# Working through substitutions in an antibody Fv against a MoaD/ThiS family protein

The starting design is a 236-residue antibody Fv, modelled with loops from both its heavy chain (HC) and light chain (LC) resting on a MoaD/ThiS family protein from a Sphingobacteriaceae bacterium. The binding verdicts below are computed from predicted structures, with nothing measured.

Target sequence: MEDIRIDLYGVLAEIAGKQQLIYSNIKDIHSLKKKVNTNFPEMDAYNYIIAINNMIVHENVQIPLGSSIALMPPFSGG

Starting design: VH: EVQLQQSGPGLVKPSQTLSLTCAISGDSFTNTNVDWNWIRQSPSRGLEWLGRTAYRAMVLNDYAVSVKSRITINPDTSKNQFSLQLNSVTPEDTAVYYCARLYILSRYGIVINAYDVWGQGTMVTVSS VL: QAVVTQPASVSGSPGQSITISCTGTSSKIGNLDYVSWYQQHPGKAPKLIIYETSKRPSGISYRFSGSKSGNTASLTISGLQAEDEANYYCSSDYLPGSFGGGTKVTVL

The two are predicted to dock like this:
Amino acid sequence: MEDIRIDLYGVLAEIAGKQQLIYSNIKDIHSLKKKVNTNFPEMDAYNYIIAINNMIVHENVQIPLGSSIALMPPFSGG
Amino acid sequence: EVQLQQSGPGLVKPSQTLSLTCAISGDSFTNTNVDWNWIRQSPSRGLEWLGRTAYRAMVLNDYAVSVKSRITINPDTSKNQFSLQLNSVTPEDTAVYYCARLYILSRYGIVINAYDVWGQGTMVTVSS
Amino acid sequence: QAVVTQPASVSGSPGQSITISCTGTSSKIGNLDYVSWYQQHPGKAPKLIIYETSKRPSGISYRFSGSKSGNTASLTISGLQAEDEANYYCSSDYLPGSFGGGTKVTVL
């Protein structure tokens, strides 16, 4: 099965202790969030922002094979 | 061929701000497979990561805890450059400063995570 | 804080093999996952010689090899040559900037 790389920034990288997560069998944003939040329950408290291929996504969408995925802290406004 | 060219002064007085620039050729700041880094090196500290900037739908920055209160990294996408500012320097900030590209690729079970391109280095002396 | 350690120096005679270790110092790091190695000659920028623990970039001599066991990664230089005299640094993928202290290789 194809692995996906999820890049972590800010407090998310601190929580995970790594800048990247490698998971398999992740087909959509719902599955991605479930996996991340199960492995790192502290992240569930954040409404972190997800980008797929440099585009921020707000809804459950499929994740194309070979996608670049980034999780980032919510914008705080300052 | 990707190259990183550094510029900036090599002598800075204590309490002033150290400022350096790294110009990117052969790649773009917005490349989603890379992070852009500042790393310094001194005899007492060895290689020390200072921070990164990256573009992932927006500019993202992370800084080392040891300098977080004094450091800023700013990209200039129109010039394909990124800069380092380190405020309130002391002689302990004397070092050779490098910019470096961290190449990150995960595909077909392969993960690349390595500093594959380095700038030429800038010796910065902090002295009164 | 995540830290890796290296021996300060290693020496060998021309034609011999030497090995440099890189060991994680905290249980929080766990096993090292992806280790890279850099060679630095005096006055020069570091140069990537091993990525993903054991892979060589194009143009890097087969005399350089990498491996890992548990929490320790190793760089081996076989057929030691005078030009291999340099400092060698490891870096892990656990939090950015986790460089080892460096190992000076001396060719006797």
């Amino acid at each position: 099965m194809e692995d996906i790389r999820i890049d972590l920034y800010g407090v998310l990288a601190e929580i995970a202790g790594k800048q990247q997560l490698i998971y398999s069998n992740i087909k959509d944003i719902h599955s991605l969030k479930k996996k991340v939040n199960t492995n790192f329950p502290e992240m569930d408290a954040y409404n972190y922002i997800i980008a797929i291929n440099n585009m921020i996504v707000h809804e459950n969408v499929q994740i194309p094979l070979g996608s670049s995925i980034a999780l980032m802290p919510p914008f705080s406004g300052g | 061929e990707v190259q990183l060219q550094q510029s900036g002064p090599g002598l800075v007085k204590p309490s002033q701000t150290l400022s350096l620039t790294c110009a990117i050729s052969g790649d773009s700041f917005t490349n989603t497979n890379v992070d852009w880094n500042w790393i310094r090196q001194s005899p007492s500290r060895g290689l020390e990561w200072l921070g990164r900037t990256a573009y992932r739908a927006m500019v993202l920055n992370d800084y080392a805890v040891s300098v977080k209160s004094r450091i800023t990294i700013n990209p200039d996408t129109s010039k394909n450059q990124f800069s380092l500012q380190l405020n309130s320097v002391t002689p302990e900030d004397t070092a050779v400063y490098y910019c470096a590209r961290l190449y990150i690729l995960s595909r077909y079970g392969i993960v690349i995570n390595a500093y594959d391109v380095w700038g030429q280095g800038t010796m910065v002396t902090v002295s009164s | 804080q995540a830290v890796v350690t290296q021996p300060a120096s290693v020496s060998g005679s021309p034609g011999q093999s030497i090995t440099i270790s890189c060991t994680g110092t905290s249980s929080k790091i766990g096993n090292l996952d992806y280790v890279s190695w850099y060679q630095q000659h005096p006055g020069k920028a570091p140069k990537l010689i091993i990525y993903e623990t054991s892979k060589r970039p194009s143009g890097i001599s087969y005399r350089f090899s990498g491996s890992k066991s548990g929490n320790t990664a190793s760089l081996t230089i076989s057929g030691l040559q005078a030009e291999d005299e340099a400092n060698y640094y490891c870096s892990s993928d656990y939090l950015p900037g986790s460089f080892g202290g460096g190992t000076k290789v001396t060719v006797l």

Numbering runs sequentially along each chain and follows no antibody scheme. Binder residues carry an HC or LC label.

CDR-H2 gathers around target Tyr9, a strand residue. HC Arg52, Ala54, Arg56 and Leu60 all lie against it, while HC Asp35 in CDR-H1 hydrogen-bonds to it. CDR-H3 reaches across target Arg5, Gln20 and Ile22, and the LC covers the target loop from Gly17 to Gln19. Each step is compared with the incumbent, meaning the best design up to that point.

## Step 1: HC Y103L

What HC Y103L does, basically, is leave predicted binding about where it was. Neither tyrosine nor leucine makes a lasting target contact at this CDR-H3 position, which may explain the tolerance. Next door, HC Ile104 loses its backbone hydrogen bond to target Arg5 at no evident cost. The starting design remains the incumbent.

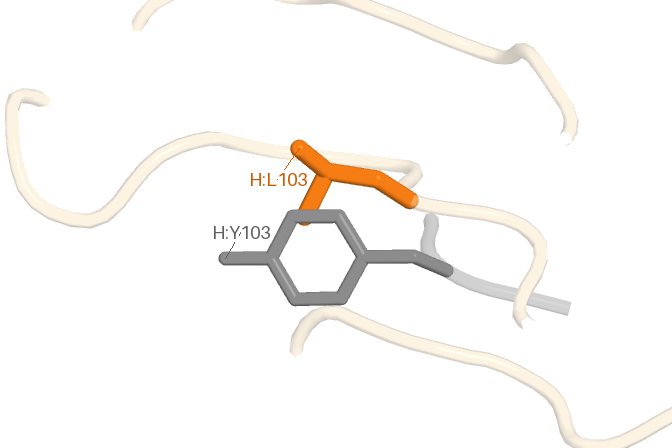
HC Y103L, with the old side chain gray and the new one orange; target residues, blue in these close-ups, are too distant to appear here. Each close-up shows one of several predicted models, with close polar atoms joined by dashes; the text counts only contacts that most of the models share.

## Step 2: HC T30S + HC L60E

With HC T30S + HC L60E, the binder is predicted to grip the target far worse. In the incumbent, HC Thr30 in CDR-H1 only grazes target Asn54, whereas HC Leu60 sits against target Tyr9 and Met72. The variant cannot be placed reliably, so its contacts are unknown. Burying a carboxylate against an aromatic ring and a methionine seems the likelier problem, though the two substitutions are not separated.

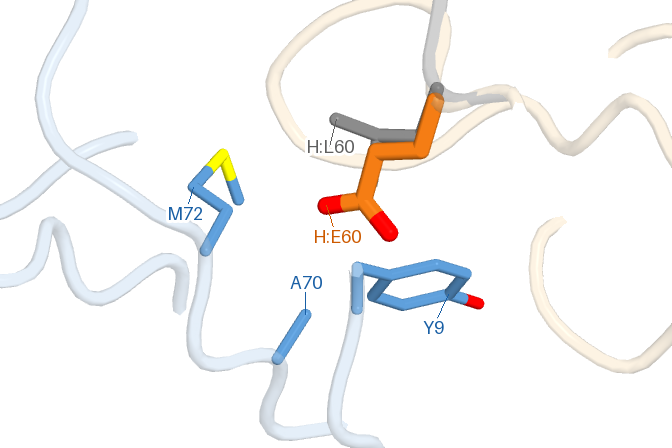
HC L60E laid onto the earlier design's pose, with target Tyr9, Ala70 and Met72.

## Step 3: HC A54V + LC L95N

HC A54V + LC L95N produces weaker predicted binding and is dropped. HC Ala54 normally touches target Tyr9, and LC Leu95 in CDR-L3 lies over target Gly17. No dependable pose emerges for the variant. A branched valine might crowd the tyrosine, while asparagine would give up the nonpolar cover that leucine provides.

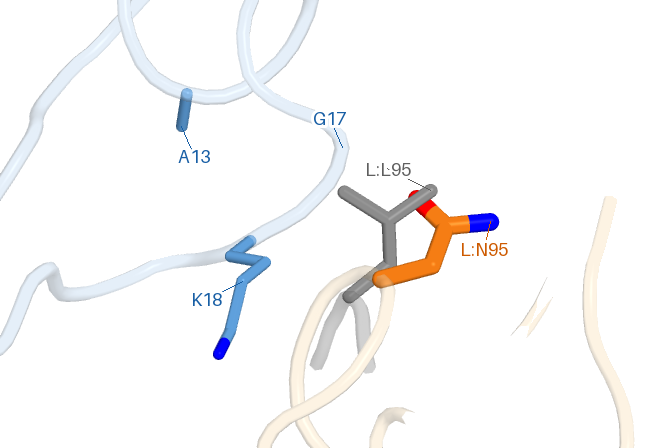
LC L95N beside target Ala13, Gly17 and Lys18.

## Step 4: HC D35Y + HC R52L

For HC D35Y + HC R52L, the computed verdict is destabilizing for binding. HC Asp35 hydrogen-bonds to target Tyr9, and HC Arg52 bonds to the backbone of target Leu8 while leaning on target Tyr9 and Gln19. The variant's placement is uncertain, but leucine's side chain cannot donate arginine's hydrogen bond, and tyrosine needs much more room than aspartate. Either could upset this polar arrangement.

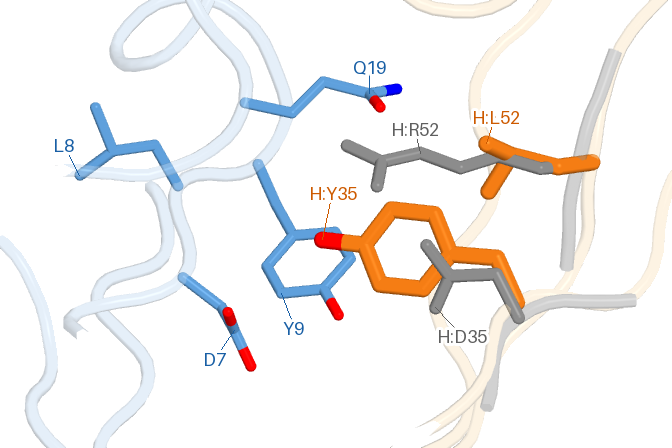
HC D35Y + HC R52L overlaid on the earlier pose, with target Asp7, Leu8, Tyr9 and Gln19.

## Step 5: HC V111I

The HC V111I variant's affinity is estimated to be close to the incumbent's. Valine and isoleucine both rest against target Ile22 from this CDR-H3 position. Both are branched and nonpolar, and the extra carbon apparently adds little, so valine stays.

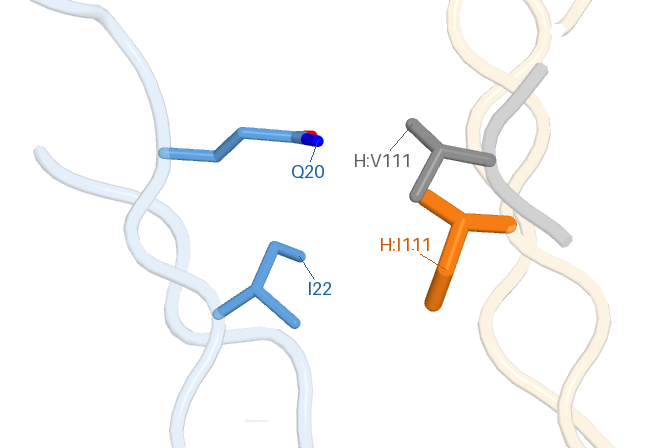
HC V111I next to target Gln20 and Ile22.

## Step 6: HC A54G + LC L95S

What HC A54G + LC L95S does is reduce predicted binding. The contacts at stake are again HC Ala54 with target Tyr9 and LC Leu95 with target Gly17, and the variant has no trustworthy pose. Glycine removes a methyl group and loosens the backbone, while serine is small and polar. Lost packing is plausible at either site, but neither substitution can be blamed individually.

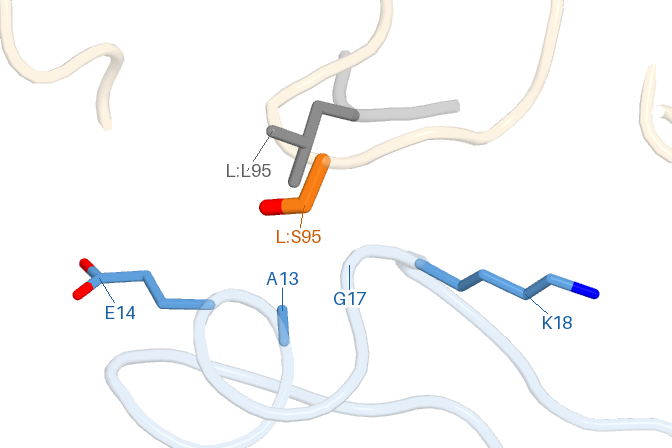
LC L95S with target Ala13, Glu14, Gly17 and Lys18.

## Step 7: HC G109I + LC D93E

With HC G109I + LC D93E, the binder is expected to hold the target less well. HC Gly109 in CDR-H3 has no persistent target contact, and LC Asp93 in CDR-L3 only brushes target Lys18 and Gln19. With the variant's position unresolved, these contacts explain little. One possibility is that isoleucine restricts a loop shape that glycine allows.

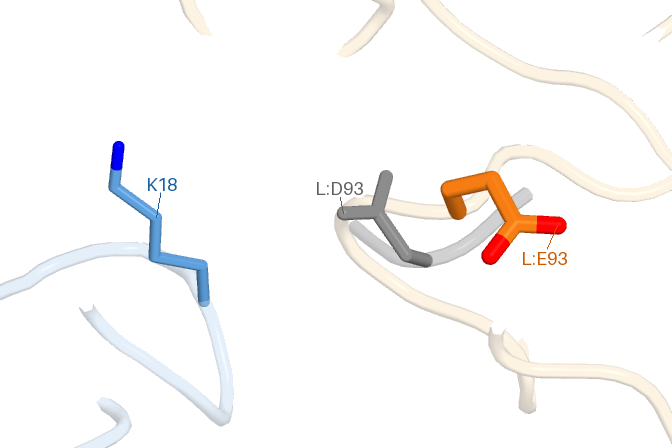
LC D93E near target Lys18.

## Step 8: LC G30K

LC G30K produces tighter predicted binding, and this variant becomes the incumbent. Neither glycine nor lysine holds a steady contact with the target from this CDR-L1 position, so direct contacts do not explain the gain. Lysine adds positive charge and narrows the backbone's options, either of which might act indirectly.

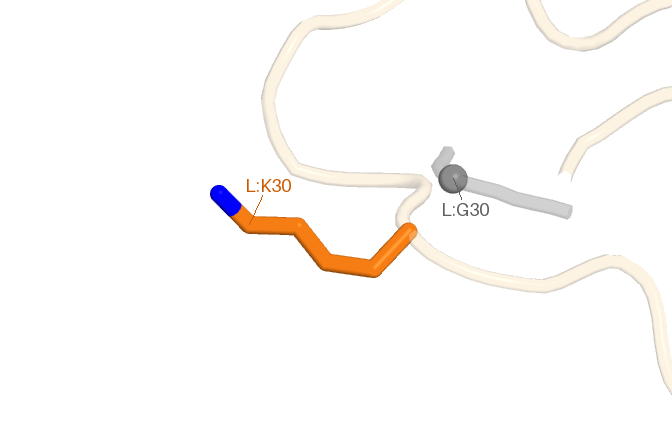
LC G30K, with no target residue near enough to draw.

## Step 9: HC A54P + HC S106T

The computed verdict on HC A54P + HC S106T is strongly destabilizing for binding. In the new incumbent, HC Ala54 still meets target Tyr9, and HC Ser106 in CDR-H3 now lies against target Arg5. The variant finds no convincing placement. Proline removes a backbone NH and could distort CDR-H2, though threonine's added branch may also contribute.

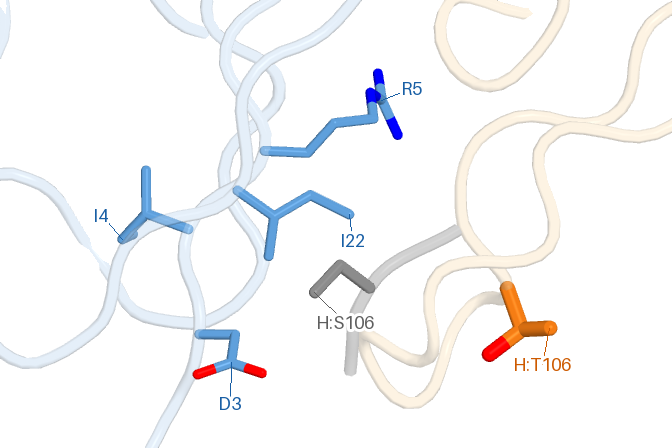
HC S106T placed on the earlier pose, with target Asp3, Ile4, Arg5 and Ile22.

## Step 10: HC Y55H + LC D93W

The affinity of HC Y55H + LC D93W is estimated to be far below the incumbent's. Beforehand, HC Tyr55 in CDR-H2 rests on target Asn54, and LC Asp93 now forms a salt bridge with target Lys18. Tryptophan replaces that charge with a bulky ring system, and histidine offers less surface than tyrosine. Both could hurt, but the variant's pose is too uncertain to tell.

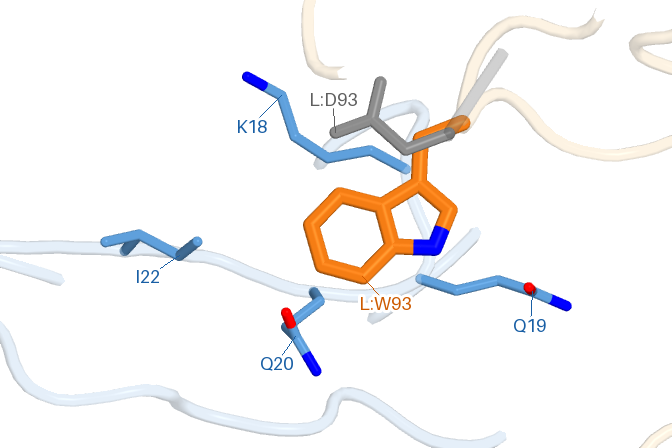
LC D93W with target Lys18, Gln19, Gln20 and Ile22.

## Step 11: HC Y103L + HC L105M

What HC Y103L + HC L105M does, basically, is boost predicted binding, so both join LC G30K in the incumbent. HC position 103 still makes no steady target contact. Further along CDR-H3, HC Leu105 only skims target Arg5, whereas methionine settles against it, perhaps because a flexible, unbranched chain fits alongside arginine more easily. The neutral result for HC Y103L in step 1 points toward the methionine, although that test lacks LC G30K and the substitutions could cooperate.

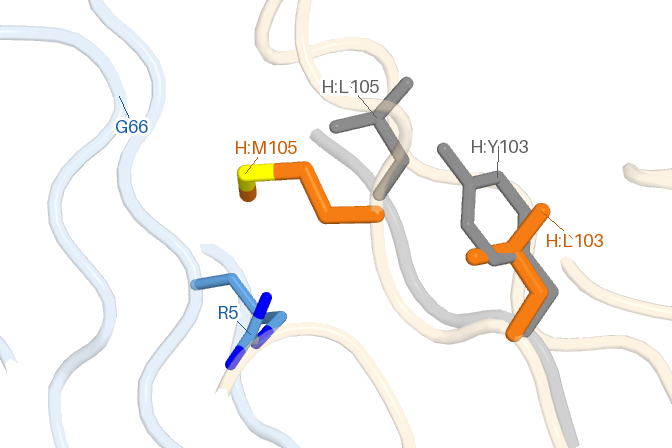
HC Y103L + HC L105M with target Arg5 and Gly66.

## Step 12: HC A57G + HC I104F

With HC A57G + HC I104F, the modelled grip on the target is far worse. HC Ala57 in CDR-H2 hydrogen-bonds through its backbone to target Asn54 and touches both that residue and target Ile56. HC Ile104 fits against target Arg5 and Gln20. There is no reliable variant pose to inspect, but glycine may slacken CDR-H2, and a rigid phenyl ring may not fit where isoleucine does.

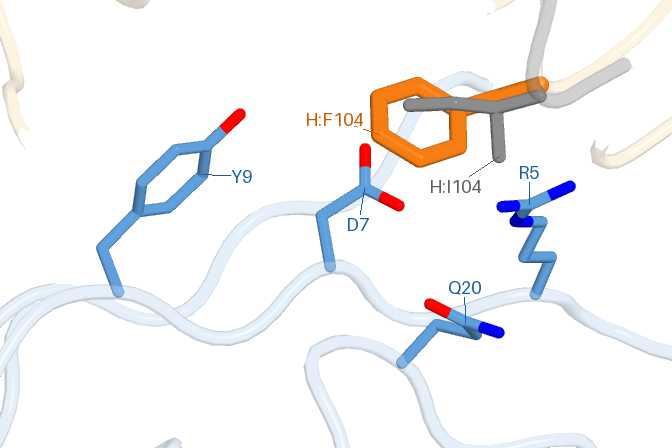
HC I104F among target Arg5, Asp7, Tyr9 and Gln20.

## Step 13: HC Y55F + LC D93S

HC Y55F + LC D93S produces weaker computed binding. Phenylalanine preserves the packing of HC Tyr55 against target Asn54, but serine loses both the packing and the salt bridge that LC Asp93 makes with target Lys18. The missing charge pair is the natural suspect, though it is not isolated.

Other contacts shift too. HC Met105 leaves target Arg5, LC Leu95 leaves target Ala13, and HC Thr32 loses a backbone hydrogen bond to target Ser68. The gains, which include backbone hydrogen bonds from HC Ile104 to target Arg5 and from HC Gly109 to target Asp3, apparently do not compensate.

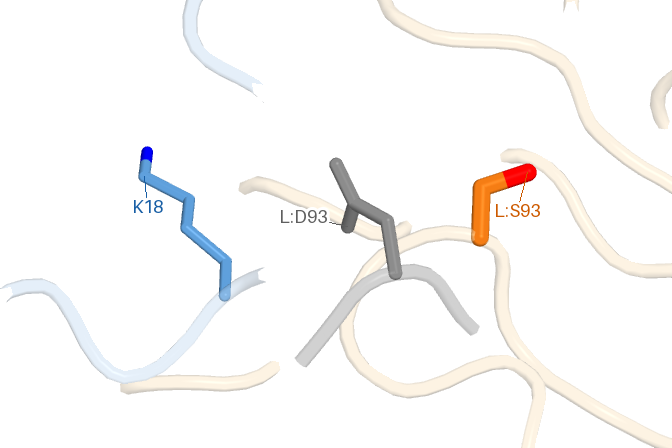
LC D93S beside target Lys18.

## Step 14: HC D35T + HC V111T

For HC D35T + HC V111T, the predicted verdict is destabilizing for binding. The hydrogen bond from HC Asp35 to target Tyr9 gives way to a glancing touch. HC position 111 trades nonpolar contact with target Ile22 for packing and a hydrogen bond with target Arg5, while HC Thr32 and Asn33 lose their hydrogen bonds to that arginine. The exchange seems a poor one, even though target Arg5 no longer sits close to the like charge of HC Arg56.

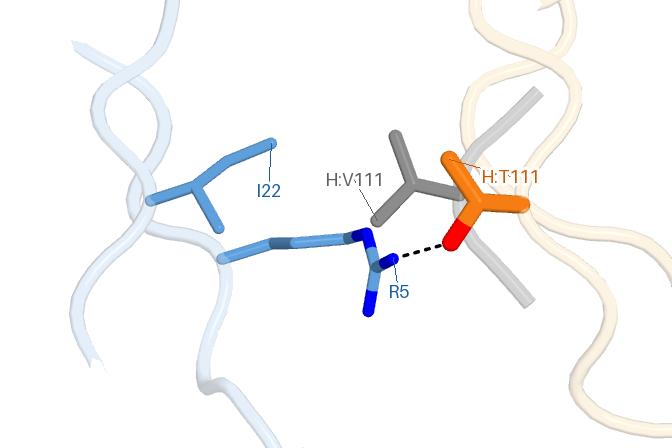
HC V111T with target Arg5 and Ile22.

## Step 15: HC I112V + HC A114F

The HC I112V + HC A114F variant's affinity is estimated to be higher than the incumbent's, and both substitutions are carried forward. Neither CDR-H3 position steadily contacts the target before or after.

Elsewhere, HC Arg56 gains a hydrogen bond to target Tyr9, the HC Gly109 backbone bonds to target Asp3, and HC Val111 picks up target Arg5. Meanwhile, HC Met105 stops packing against target Arg5, LC Asp93 stops packing against target Lys18, and HC Thr32 loses its bond to target Ser68. The pair may reshape how the loop sits, but neither substitution can claim the credit alone.

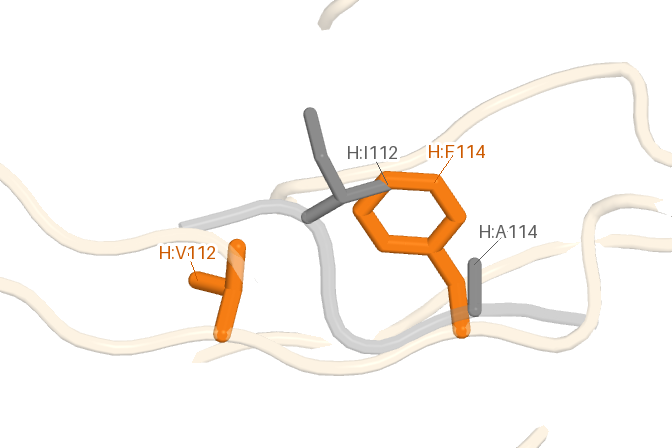
HC I112V + HC A114F, with the old binder laid onto the new pose and no target residue close enough to show.

## Step 16: HC I110E

What HC I110E does is sharply reduce predicted binding. Isoleucine and glutamate both make only marginal contact with target Ile22 from CDR-H3, so the local contact does not account for the size of the drop. Packing is lost between HC Val111 and target Arg5, HC Asp62 and target Tyr9, and LC Leu95 and target Gly17, while HC Thr32 gains contact with target Ser68. The new charge may shift the fit, possibly through repulsion from target Asp3, which the neighbouring HC Gly109 contacts.

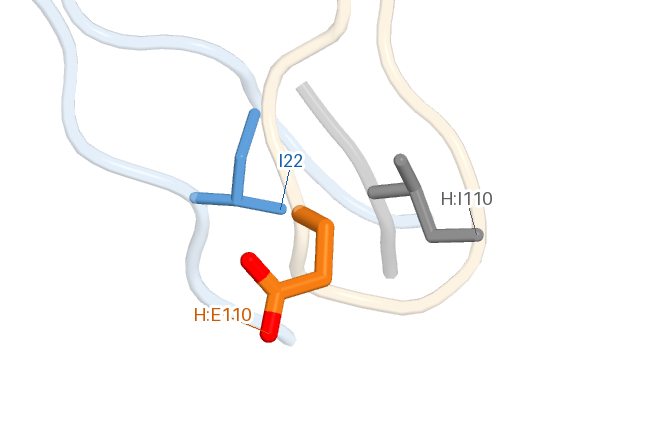
HC I110E near target Ile22.

## Step 17: HC I104N + LC Y94T

With HC I104N + LC Y94T, the binder is predicted to grip far worse. In the incumbent, HC Ile104 lies against target Arg5 and Gln20, while LC Tyr94 in CDR-L3 covers target Gly17 and shares a backbone-to-backbone hydrogen bond with target Lys18. The variant cannot be positioned with confidence. Both substitutions remove nonpolar surface, which could loosen two parts of the interface at once.

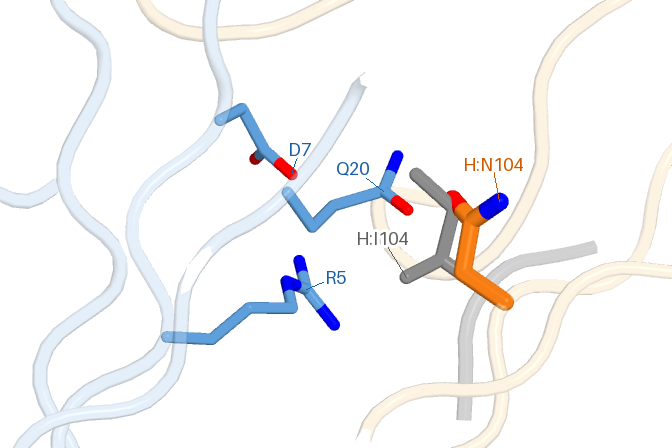
HC I104N with target Arg5, Asp7 and Gln20.

## The final design

The overall best is the step 15 design, carrying HC Y103L + HC L105M + HC I112V + HC A114F + LC G30K. Its predicted binding is far better than the starting design's, and its interface is modelled with confidence.

Final sequence: VH: EVQLQQSGPGLVKPSQTLSLTCAISGDSFTNTNVDWNWIRQSPSRGLEWLGRTAYRAMVLNDYAVSVKSRITINPDTSKNQFSLQLNSVTPEDTAVYYCARLLIMSRYGIVVNFYDVWGQGTMVTVSS VL: QAVVTQPASVSGSPGQSITISCTGTSSKIKNLDYVSWYQQHPGKAPKLIIYETSKRPSGISYRFSGSKSGNTASLTISGLQAEDEANYYCSSDYLPGSFGGGTKVTVL

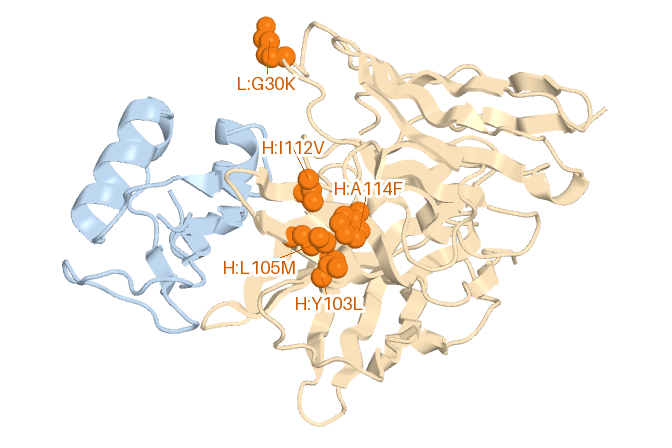
The whole final complex, with the target pale blue, the binder pale orange and the side chains that differ from the start as orange spheres.

## What this target wants from a binder

The predictions favor a close enclosure of target Tyr9. That means a small HC Ala54, a nonpolar HC Leu60, and hydrogen-bonding partners in HC Asp35 and Arg56, the latter also pairing with target Asp7. HC Arg52 and framework residue HC Asp62 hold the target backbone on either side, at Leu8 and Gly10. Nearby, HC Met58 covers target Ile56, Met72 and Phe75, while HC Tyr55 and Ala57 meet target Asn54.

Across target Arg5, Gln20 and Ile22, they favor aliphatic side chains at HC 104 and 111, with valine or isoleucine serving at 111. HC Thr32, Asn33 and Asn113 supply hydrogen bonds around that patch. Over the target's Gly17 to Gln19 loop, they favor keeping the packing of LC Tyr94, Leu95 and Pro96, along with aspartate at LC 93.

The clearest thing to avoid is glutamate at HC 110, which is costly on its own. Charge at HC 60, aromatic or polar residues at HC 104, and replacements at HC 35, HC 54, LC 93 or LC 95 also look unfavorable, though that evidence comes entirely from paired substitutions. Every retained substitution falls at a position with little or no previous target contact, so the predictions favor preserving the established contacts while adjusting the supporting residues of CDR-H3 and CDR-L1.